# Reading an Interface: One Binder, One Target, Many Questions

Our target is a DUF6792 domain-containing protein from Priestia; our binder is a minibinder of 63 residues. Every structure here is a computed model, and every verdict on binding is read from the modelled complex and the scoring of its interface, not from an experiment.

Target sequence: MQNKSLLSDSLRNKLTQLEYKGLKGKEAKITKLFKEEMGEKPPKFEIYTSEEIGVGQASGFDGAAIHFYDKERKINQVYYIFRGTEPKKDFGDVVYDALGIGVGKQNTQIDDAQEMYDVVETNINRQVKGSSLKVERYGDGHSLGGNLISTLALLKKILLT

Starting design: SQVERLRKLLKKYGIHVKKGKITKKPMSPKDVKKFKKEVNKLMKEFNRWFQKNGSFDEEEEEQ

Computed backbone of the complex, before any changes:
């Protein structure tokens, strides 16, 4: 099967590095990187950041999502990019946190990642309501951000089935 | 698939996931430690698969 992602691996890596500095207000930079890597103008896109959504302040979670939506080019893809600050947690700790088995509600980084995901998905679903284009979802992350992304992806697969 | 393996592992520890619902029982500290260790091993395998293209939508067993 062909790779169907809009963004090349190289561009995804560069955007993940850019997220380290925050993606708020970086539309021009993203456009420039896209042109350099892909040889054409990007589709219309929207940027979501954890800062603007208001998640991550207490836990240290930081994330962004870039939603490319262009009906004429038949593109409907969102790229989540997460960065975490809990280097001592492994996957077992992250999944355990996500399940909420411990004492009461915790404000963990995986909780904030899930909240960001839900907010972004709600906005995307509103934006593409009635479209025949299925939303395709990708995720990238650095270090613990990668743990958050992988855990989120698996939890969404289990919860939806 | 890793999804089915995780579901079985959760069930082993009294955690049941069906169509968006999680039902769970209290776990002893010993079981929590063992659970985290087993989950960590499984997630490392899933993460290696996931890292190939980072797609939330691609199914492991259907490829």
């Amino acid at each position: 099967m062909q790779n169907k992602s809009l963004l090349s691996d190289s561009l995804r890596n560069k955007l993940t590095q850019l997220e380290y500095k925050g993606l708020k207000g970086k539309e021009a930079k993203i456009t420039k990187l896209f042109k350099e890597e892909m040889g054409e103008k990007p589709p219309k896109f929207e940027i979501y950041t954890s800062e603007e959504i208001g998640v991550g302040q207490a836990s240290g979670f930081d994330g962004a999502a870039i939603h490319f939506y262009d009906k004429e080019r038949k593109i409907n893809q969102v790229y989540y990019i997460f960065r975490g600050t809990e280097p001592k947690k492994d996957f077992g700790d992250v999944v355990y946190d996500a399940l909420g088995i411990g004492v009461g509600k915790q404000n963990t980084q995986i909780d904030d990642a899930q909240e960001m995901y839900d907010v972004v998905e709600t906005n995307i679903n509103r934006q593409v309501k009635g479209s025949s284009l299925k939303v395709e979802r990708y995720g990238d992350g650095h270090s613990l951000g990668g743990n958050l992304i992988s855990t989120l992806a698996l939890l969404k697969k289990i919860l939806l089935t | 698939s890793q999804v089915e393996r995780l579901r079985k592992l959760l069930k082993k520890y009294g955690i049941h996931v069906k169509k968006g619902k999680i039902t769970k029982k209290p776990m002893s500290p010993k079981d929590v430690k063992k659970f985290k260790k087993e989950v960590n091993k499984l997630m490392k395998e899933f993460n290696r698969w996931f890292q190939k293209n980072g797609s939330f939508d691609e199914e492991e067993e259907e490829q």

How does the starting design sit? It has a first helix, two short strands, a long second helix and a loop-rich tail. The second helix does much of the work. Its Lys36 forms a salt bridge with the target's Asp93, while Val39, Met43, Phe46, Asn47 and Phe50 pack against target helix residues between Phe91 and Leu154. The first helix places Val3 and Leu6 near the target's Leu154 and Ile158. In the tail, Phe56 settles among target residues including Tyr117, Tyr138 and Ala153. This design is the first current lead, and each variant is compared with the lead of its moment.

## 1. Asn47→Leu and Trp49→Ser

What happens when two mutations in the second helix, Asn47→Leu and Trp49→Ser, arrive together?

Prediction: the effect is negative, and the current lead stays. Asn47 packs on the target's Phe91 and Ser150 and hydrogen bonds to Ser150; Leu47 keeps only Phe91. Position 49 has no steady target contact before or after. A likely reason is that leucine cannot replace the lost hydrogen bond, though the pair is not separated. Phe50 also loses its packing on Ser150 and Ala153.

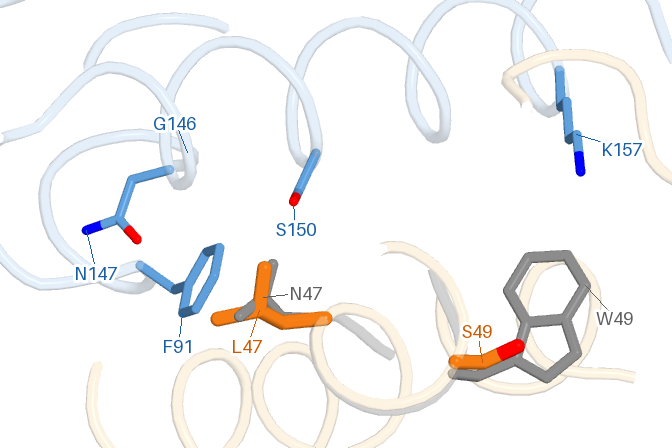
Asn47→Leu and Trp49→Ser, old side chains gray and new ones orange, with the target's Phe91, Gly146, Asn147, Ser150 and Lys157 in blue. The close-ups each come from a single predicted structure, whose polar contacts are dashed; the text goes by what most predictions agree on, which may be fewer bonds.

## 2. Lys36→Ile and Asn53→Leu

Lys36 lies early in the second helix and Asn53 at its end. Can both become greasy, as Lys36→Ile and Asn53→Leu?

Prediction: no, this variant is a poorer predicted binder, and it is set aside. Ile36 still packs on the target's Gly92 and Tyr96, but the salt bridge with Asp93 is gone. Isoleucine carries no charge, which probably contributes to the loss. At the helix end, the backbone hydrogen bond to the target's Arg12 passes from residue 53 to Gly54, so the second mutation's share is unclear.

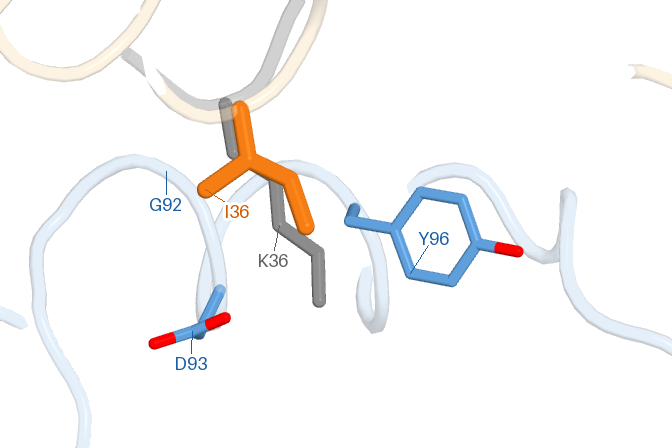
Lys36→Ile, with the target's Gly92, Asp93 and Tyr96.

## 3. Ser55→Asn

Ser55 sits in the loop just after the second helix. What does a larger polar side chain do there, in Ser55→Asn?

Prediction: the mutation is harmless, with no clear gain, so the lead is unchanged. Serine and asparagine both pack on the target's Tyr138. The swap keeps an uncharged polar group in place, which may be why so little changes.

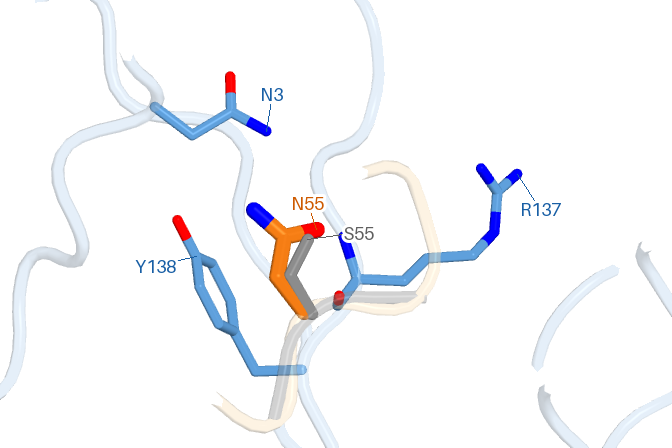
Ser55→Asn, with the target's Asn3, Arg137 and Tyr138.

## 4. Gln2→Phe

Gln2 is near the start of the first helix. Does an aromatic ring, Gln2→Phe, matter so close to the chain's end?

Prediction: the effect is positive, and this variant becomes the current lead. Gln2 has no steady contact with the target, and Phe2 makes only a light one, with Leu154. Placing a nonpolar ring near a nonpolar leucine may help, but so slight a contact does not fully explain the gain.

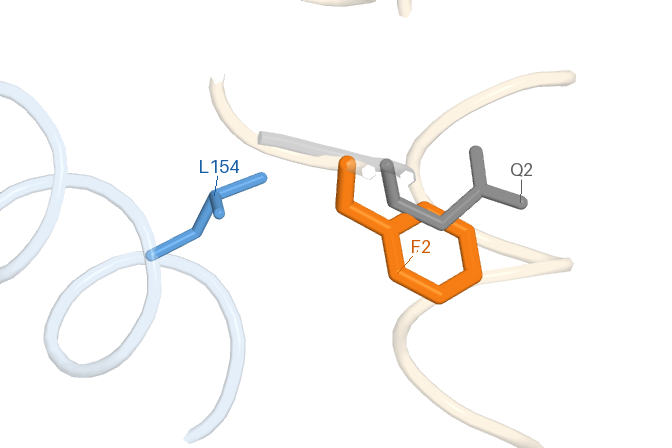
Gln2→Phe, with the target's Leu154.

## 5. Lys19→Leu

Lys19 lies in the loop between the binder's two strands. Should it trade its charge for a nonpolar side chain, Lys19→Leu?

Prediction: it makes no real difference, and the lead holds. Lys19 only grazes the target's Leu159 and Thr161, and Leu19 has no steady contact at all. With so little at stake to begin with, a neutral result is unsurprising.

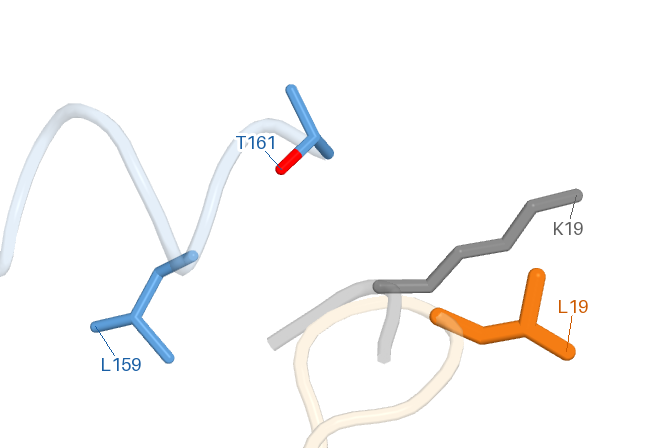
Lys19→Leu, with the target's Leu159 and Thr161.

## 6. Leu6→Ala

Leu6 is on the first helix. How much does the binder suffer if this side chain is cut back, as Leu6→Ala?

Prediction: hardly at all; the variant is about level with the current lead and does not replace it. Leu6 packs on the target's Leu154 and Ile158, while the smaller Ala6 keeps only Ile158. Elsewhere, Arg7 gains a hydrogen bond to the backbone of Ile158, and Phe46 packs on Lys157. These new contacts may offset the loss.

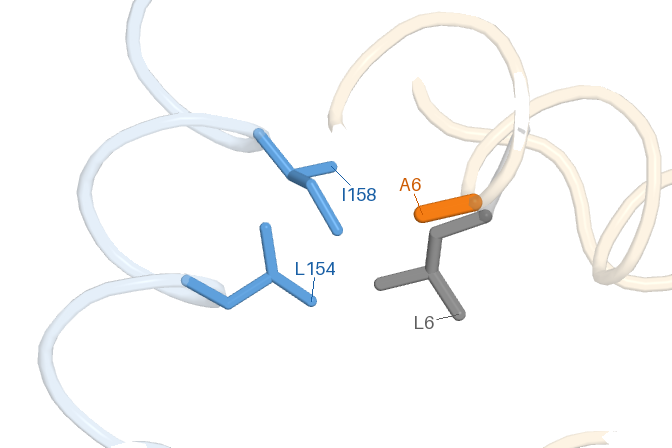
Leu6→Ala, with the target's Leu154 and Ile158.

## 7. Val3→Ala and Phe46→Tyr

Now one mutation falls in each helix: Val3→Ala in the first, Phe46→Tyr in the second. Do they add up to anything?

Prediction: the pair is predicted to be neutral, so neither mutation is kept. Val3 packs on the target's Lys157 and Ile158, but Ala3 is left with faint touches. Tyr46 still packs on Ser150 and Leu154, though no longer on Ala153. Tyrosine retains an aromatic ring, which plausibly preserves much of phenylalanine's role.

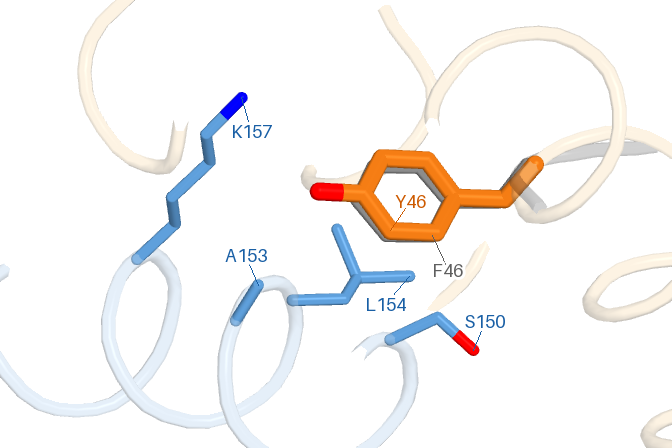
Phe46→Tyr, with the target's Ser150, Ala153, Leu154 and Lys157.

## 8. Ile15→Leu and Phe46→Asp

Position 46 returns, this time with a charge. What follows from Phe46→Asp, joined by Ile15→Leu in the first strand?

Prediction: the effect is strongly negative, and the lead stays put. In the current lead, Phe46 packs on the target's Ser150, Ala153 and Leu154, and Ile15 on Ile101. The variant's modelled placement is too uncertain for its contacts to be read. A charged aspartate facing Ala153 and Leu154 is the likelier culprit, since Ile15→Leu swaps one nonpolar side chain for another, but the two are never tested apart.

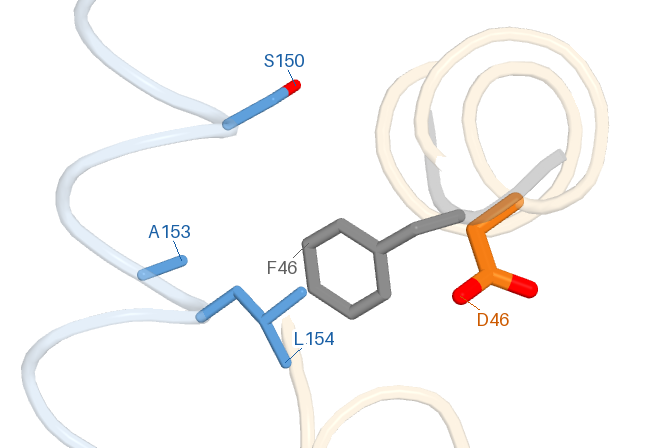
Phe46→Asp laid onto the earlier design's pose, with the target's Ser150, Ala153 and Leu154.

## 9. Glu59→Lys

Glu59 belongs to the acidic tail. What if its charge is reversed, Glu59→Lys?

Prediction: harmless, but no improvement, so the mutation is not carried forward. Glu59 makes only a passing contact with the target's Lys157, and Lys59 makes no steady one. Two positive charges would tend to repel, yet there is little contact here to lose.

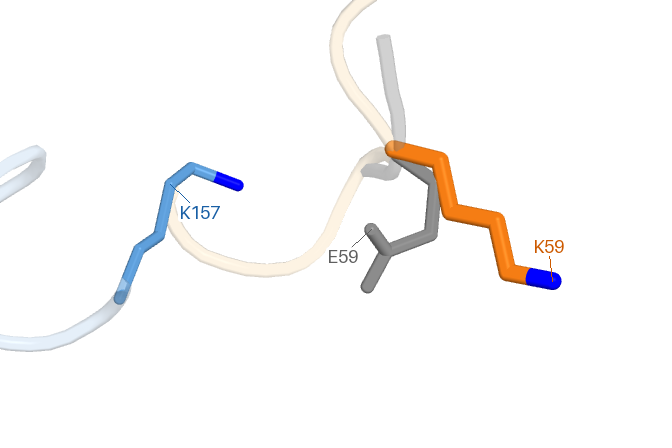
Glu59→Lys, with the target's Lys157.

## 10. Asn47→His

We come back to position 47 in the second helix. What does a ring that can also hydrogen bond do there, in Asn47→His?

Prediction: this is a better predicted binder, and it takes over as the current lead. Like Asn47, His47 packs on the target's Phe91 and Ser150 and hydrogen bonds to Ser150; it also packs on Gly146. The likely advantage is extra surface without giving up polarity.

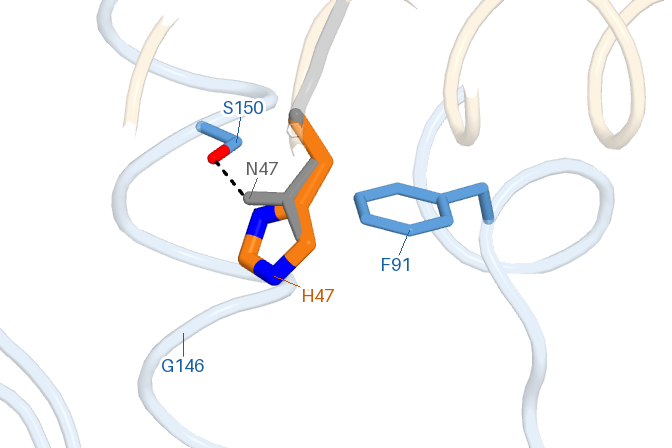
Asn47→His, with the target's Phe91, Gly146 and Ser150.

## 11. Lys24→Leu and Lys36→Glu

Two lysines change at once: Lys24→Leu in the second strand and Lys36→Glu in the second helix. Can the interface spare them?

Prediction: it cannot, and the variant is far inferior by the score, so the lead remains. Glu36 still packs on the target's Tyr96, but its negative charge now lies close to that of Asp93, where Lys36 had a salt bridge. Leu24 loses the hydrogen bond to the backbone of Leu99 and only skims Ile101. Repulsion at Asp93 probably does harm, though the damage cannot be divided between the two mutations.

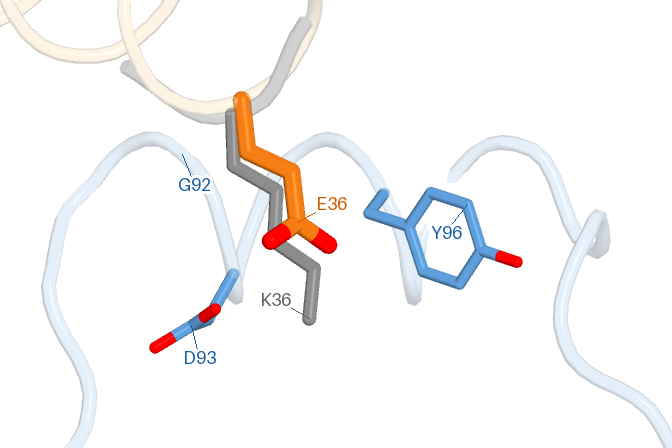
Lys36→Glu, with the target's Gly92, Asp93 and Tyr96.

## 12. Val3→Pro and Glu59→Ile

One mutation near each end of the chain: Val3→Pro in the first helix, Glu59→Ile in the tail. How does the pair fare?

Prediction: the pair is predicted to be helpful, and both mutations enter the current lead. Pro3 packs on the target's Leu154 instead of Lys157 and Ile158. Ile59 gains more: it packs on Ala153 and Lys157, and its backbone hydrogen bonds to Lys157. Nonpolar isoleucine suits Ala153 better than glutamate does, a plausible reason for the gain, but neither mutation can claim it alone. There is a cost too, as Asp57 loses its salt bridge with Arg137.

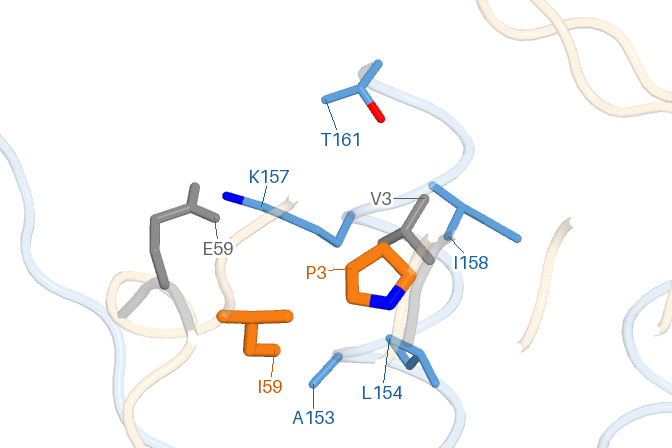
Val3→Pro and Glu59→Ile, with the target's Ala153, Leu154, Lys157, Ile158 and Thr161.

## 13. Val39→Ala

Val39 is in the second helix, one turn on from Lys36. Is its bulk needed, or will Val39→Ala do?

Prediction: the trimmed variant is on a par with the current lead, which stays. Val39 packs on the target's Gly92 and Val95; Ala39 keeps only Val95. Phe35 now packs on Val95 as well, which may compensate for the smaller side chain.

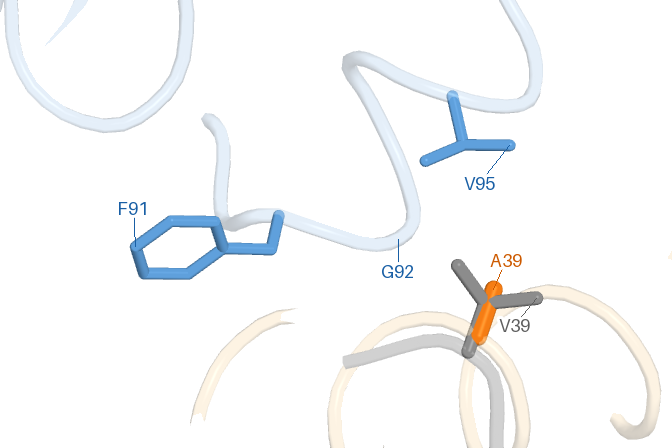
Val39→Ala, with the target's Phe91, Gly92 and Val95.

## 14. Leu6→Phe and Glu58→Asn

Leu6 can also grow. What does Leu6→Phe bring, alongside Glu58→Asn in the tail?

Prediction: no meaningful change, so the lead is kept. Phe6 reaches more of the target, packing on Val95, Leu154, Leu155 and Ile158. Yet Phe2 loses its packing on Leu154, and Lys36 its packing on Asp93, which may cancel the benefit. Position 58 makes only faint contacts either way.

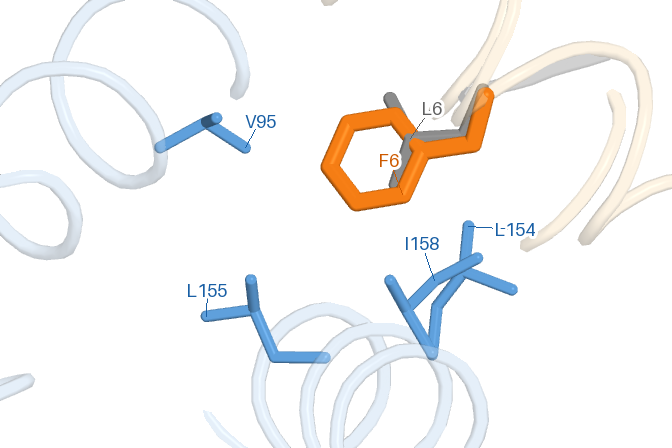
Leu6→Phe, with the target's Val95, Leu154, Leu155 and Ile158.

## 15. Ser55→Asn, on the newer lead

The lead has changed since Ser55→Asn was first tried. Does the loop mutation behave differently now?

Prediction: it is neutral again, and serine stays. Both side chains pack on the target's Tyr138, as before. Small shifts elsewhere, with Ile22 gaining Leu99 and Phe56 losing Leu152, come with no clear change in the outcome.

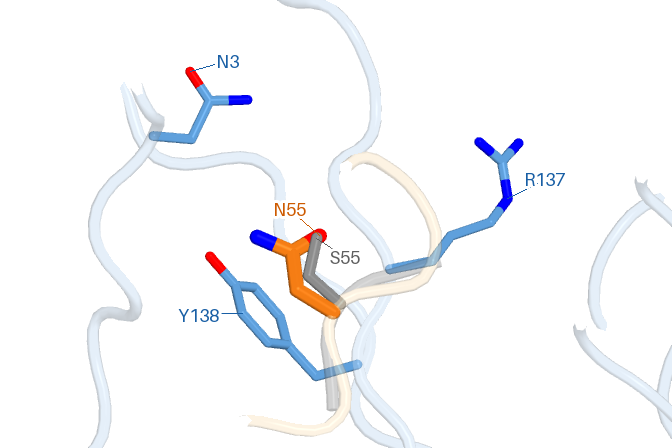
Ser55→Asn, with the target's Asn3, Arg137 and Tyr138.

## 16. Leu6→Phe and Val39→Ala

What if the first helix gets bulkier while the second gets slimmer, with Leu6→Phe and Val39→Ala together?

Prediction: the two are harmless together, but no better than the current lead, which stands. Phe6 again packs on the target's Val95, Leu154, Leu155 and Ile158, while Ala39 gives up Gly92. Phe2 loses Leu154 once more, and Lys24 its hydrogen bond to the backbone of Leu99. Gains and losses may roughly balance.

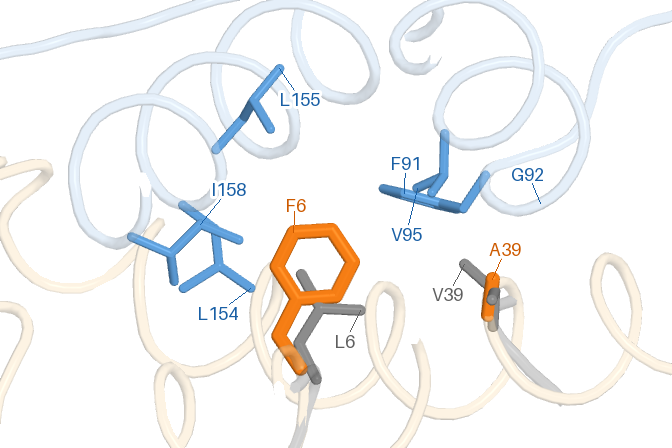
Leu6→Phe and Val39→Ala, with the target's Phe91, Gly92, Val95, Leu154, Leu155 and Ile158.

## 17. Glu61→Ile

Glu61 is close to the end of the tail. Would a nonpolar side chain, Glu61→Ile, serve better?

Prediction: neither better nor worse to any clear degree, so the lead keeps Glu61. The glutamate hydrogen bonds to the target's Thr161 and packs on it. Ile61 cannot make that hydrogen bond with its side chain, but it packs on both Lys157 and Thr161, a plausible trade of polar contact for nonpolar.

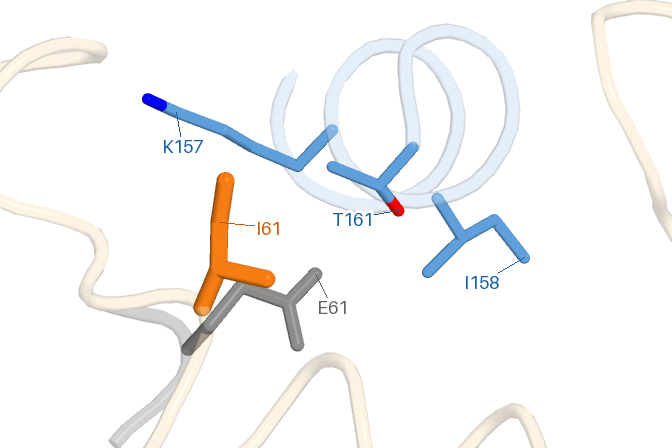
Glu61→Ile, with the target's Lys157, Ile158 and Thr161.

## The overall best design

The best design is the lead from variant 12. It carries Gln2→Phe, Val3→Pro, Asn47→His and Glu59→Ile, and it is predicted to be far superior to the starting design.

Final design: SFPERLRKLLKKYGIHVKKGKITKKPMSPKDVKKFKKEVNKLMKEFHRWFQKNGSFDEIEEEQ

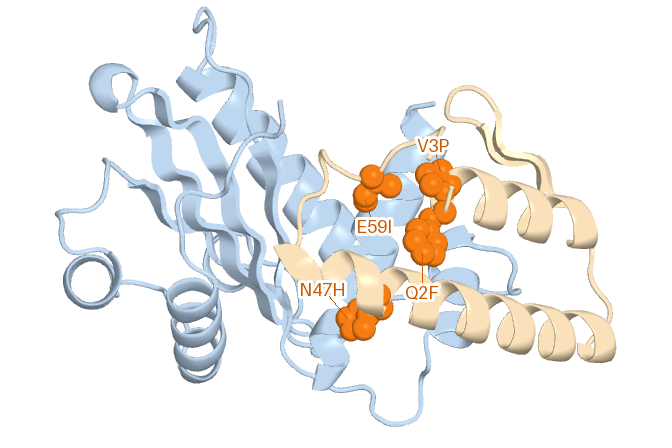
The whole final complex, target pale blue and binder pale orange, with the side chains that differ from the start as orange spheres.

## What this target wants from a binder

The predictions favor a second helix that matches the target's mixed surface. At position 36, a positive charge suits Asp93: both variants that remove it score worse, although each carries a second mutation. Position 46 favors an aromatic side chain beside Ser150 and Leu154; tyrosine is tolerated in a pair, while aspartate appears in a pair that fails badly. Position 47 favors a side chain that both packs and hydrogen bonds to Ser150. Histidine, tested alone, is predicted to improve on asparagine, while leucine appears in a losing pair.

Near the chain's ends, nonpolar additions can pay. Phe2 helps on its own, for reasons the contacts only partly show. Pro3 and Ile59 help as a pair, with Ile59 making the clearer new contacts, near Ala153 and Lys157.

Other positions are forgiving. Position 6 accepts alanine, and phenylalanine in pairs; position 39 accepts alanine, and position 55 asparagine. Phe56 makes many contacts in the tail, but it is never mutated, so its importance remains an inference.

What should be avoided? Above all, a negative charge facing Asp93 or the nonpolar patch around Ala153 and Leu154, and the loss of the hydrogen bond to Ser150. These are lessons about predicted binding, and whether any of these designs truly binds remains unknown.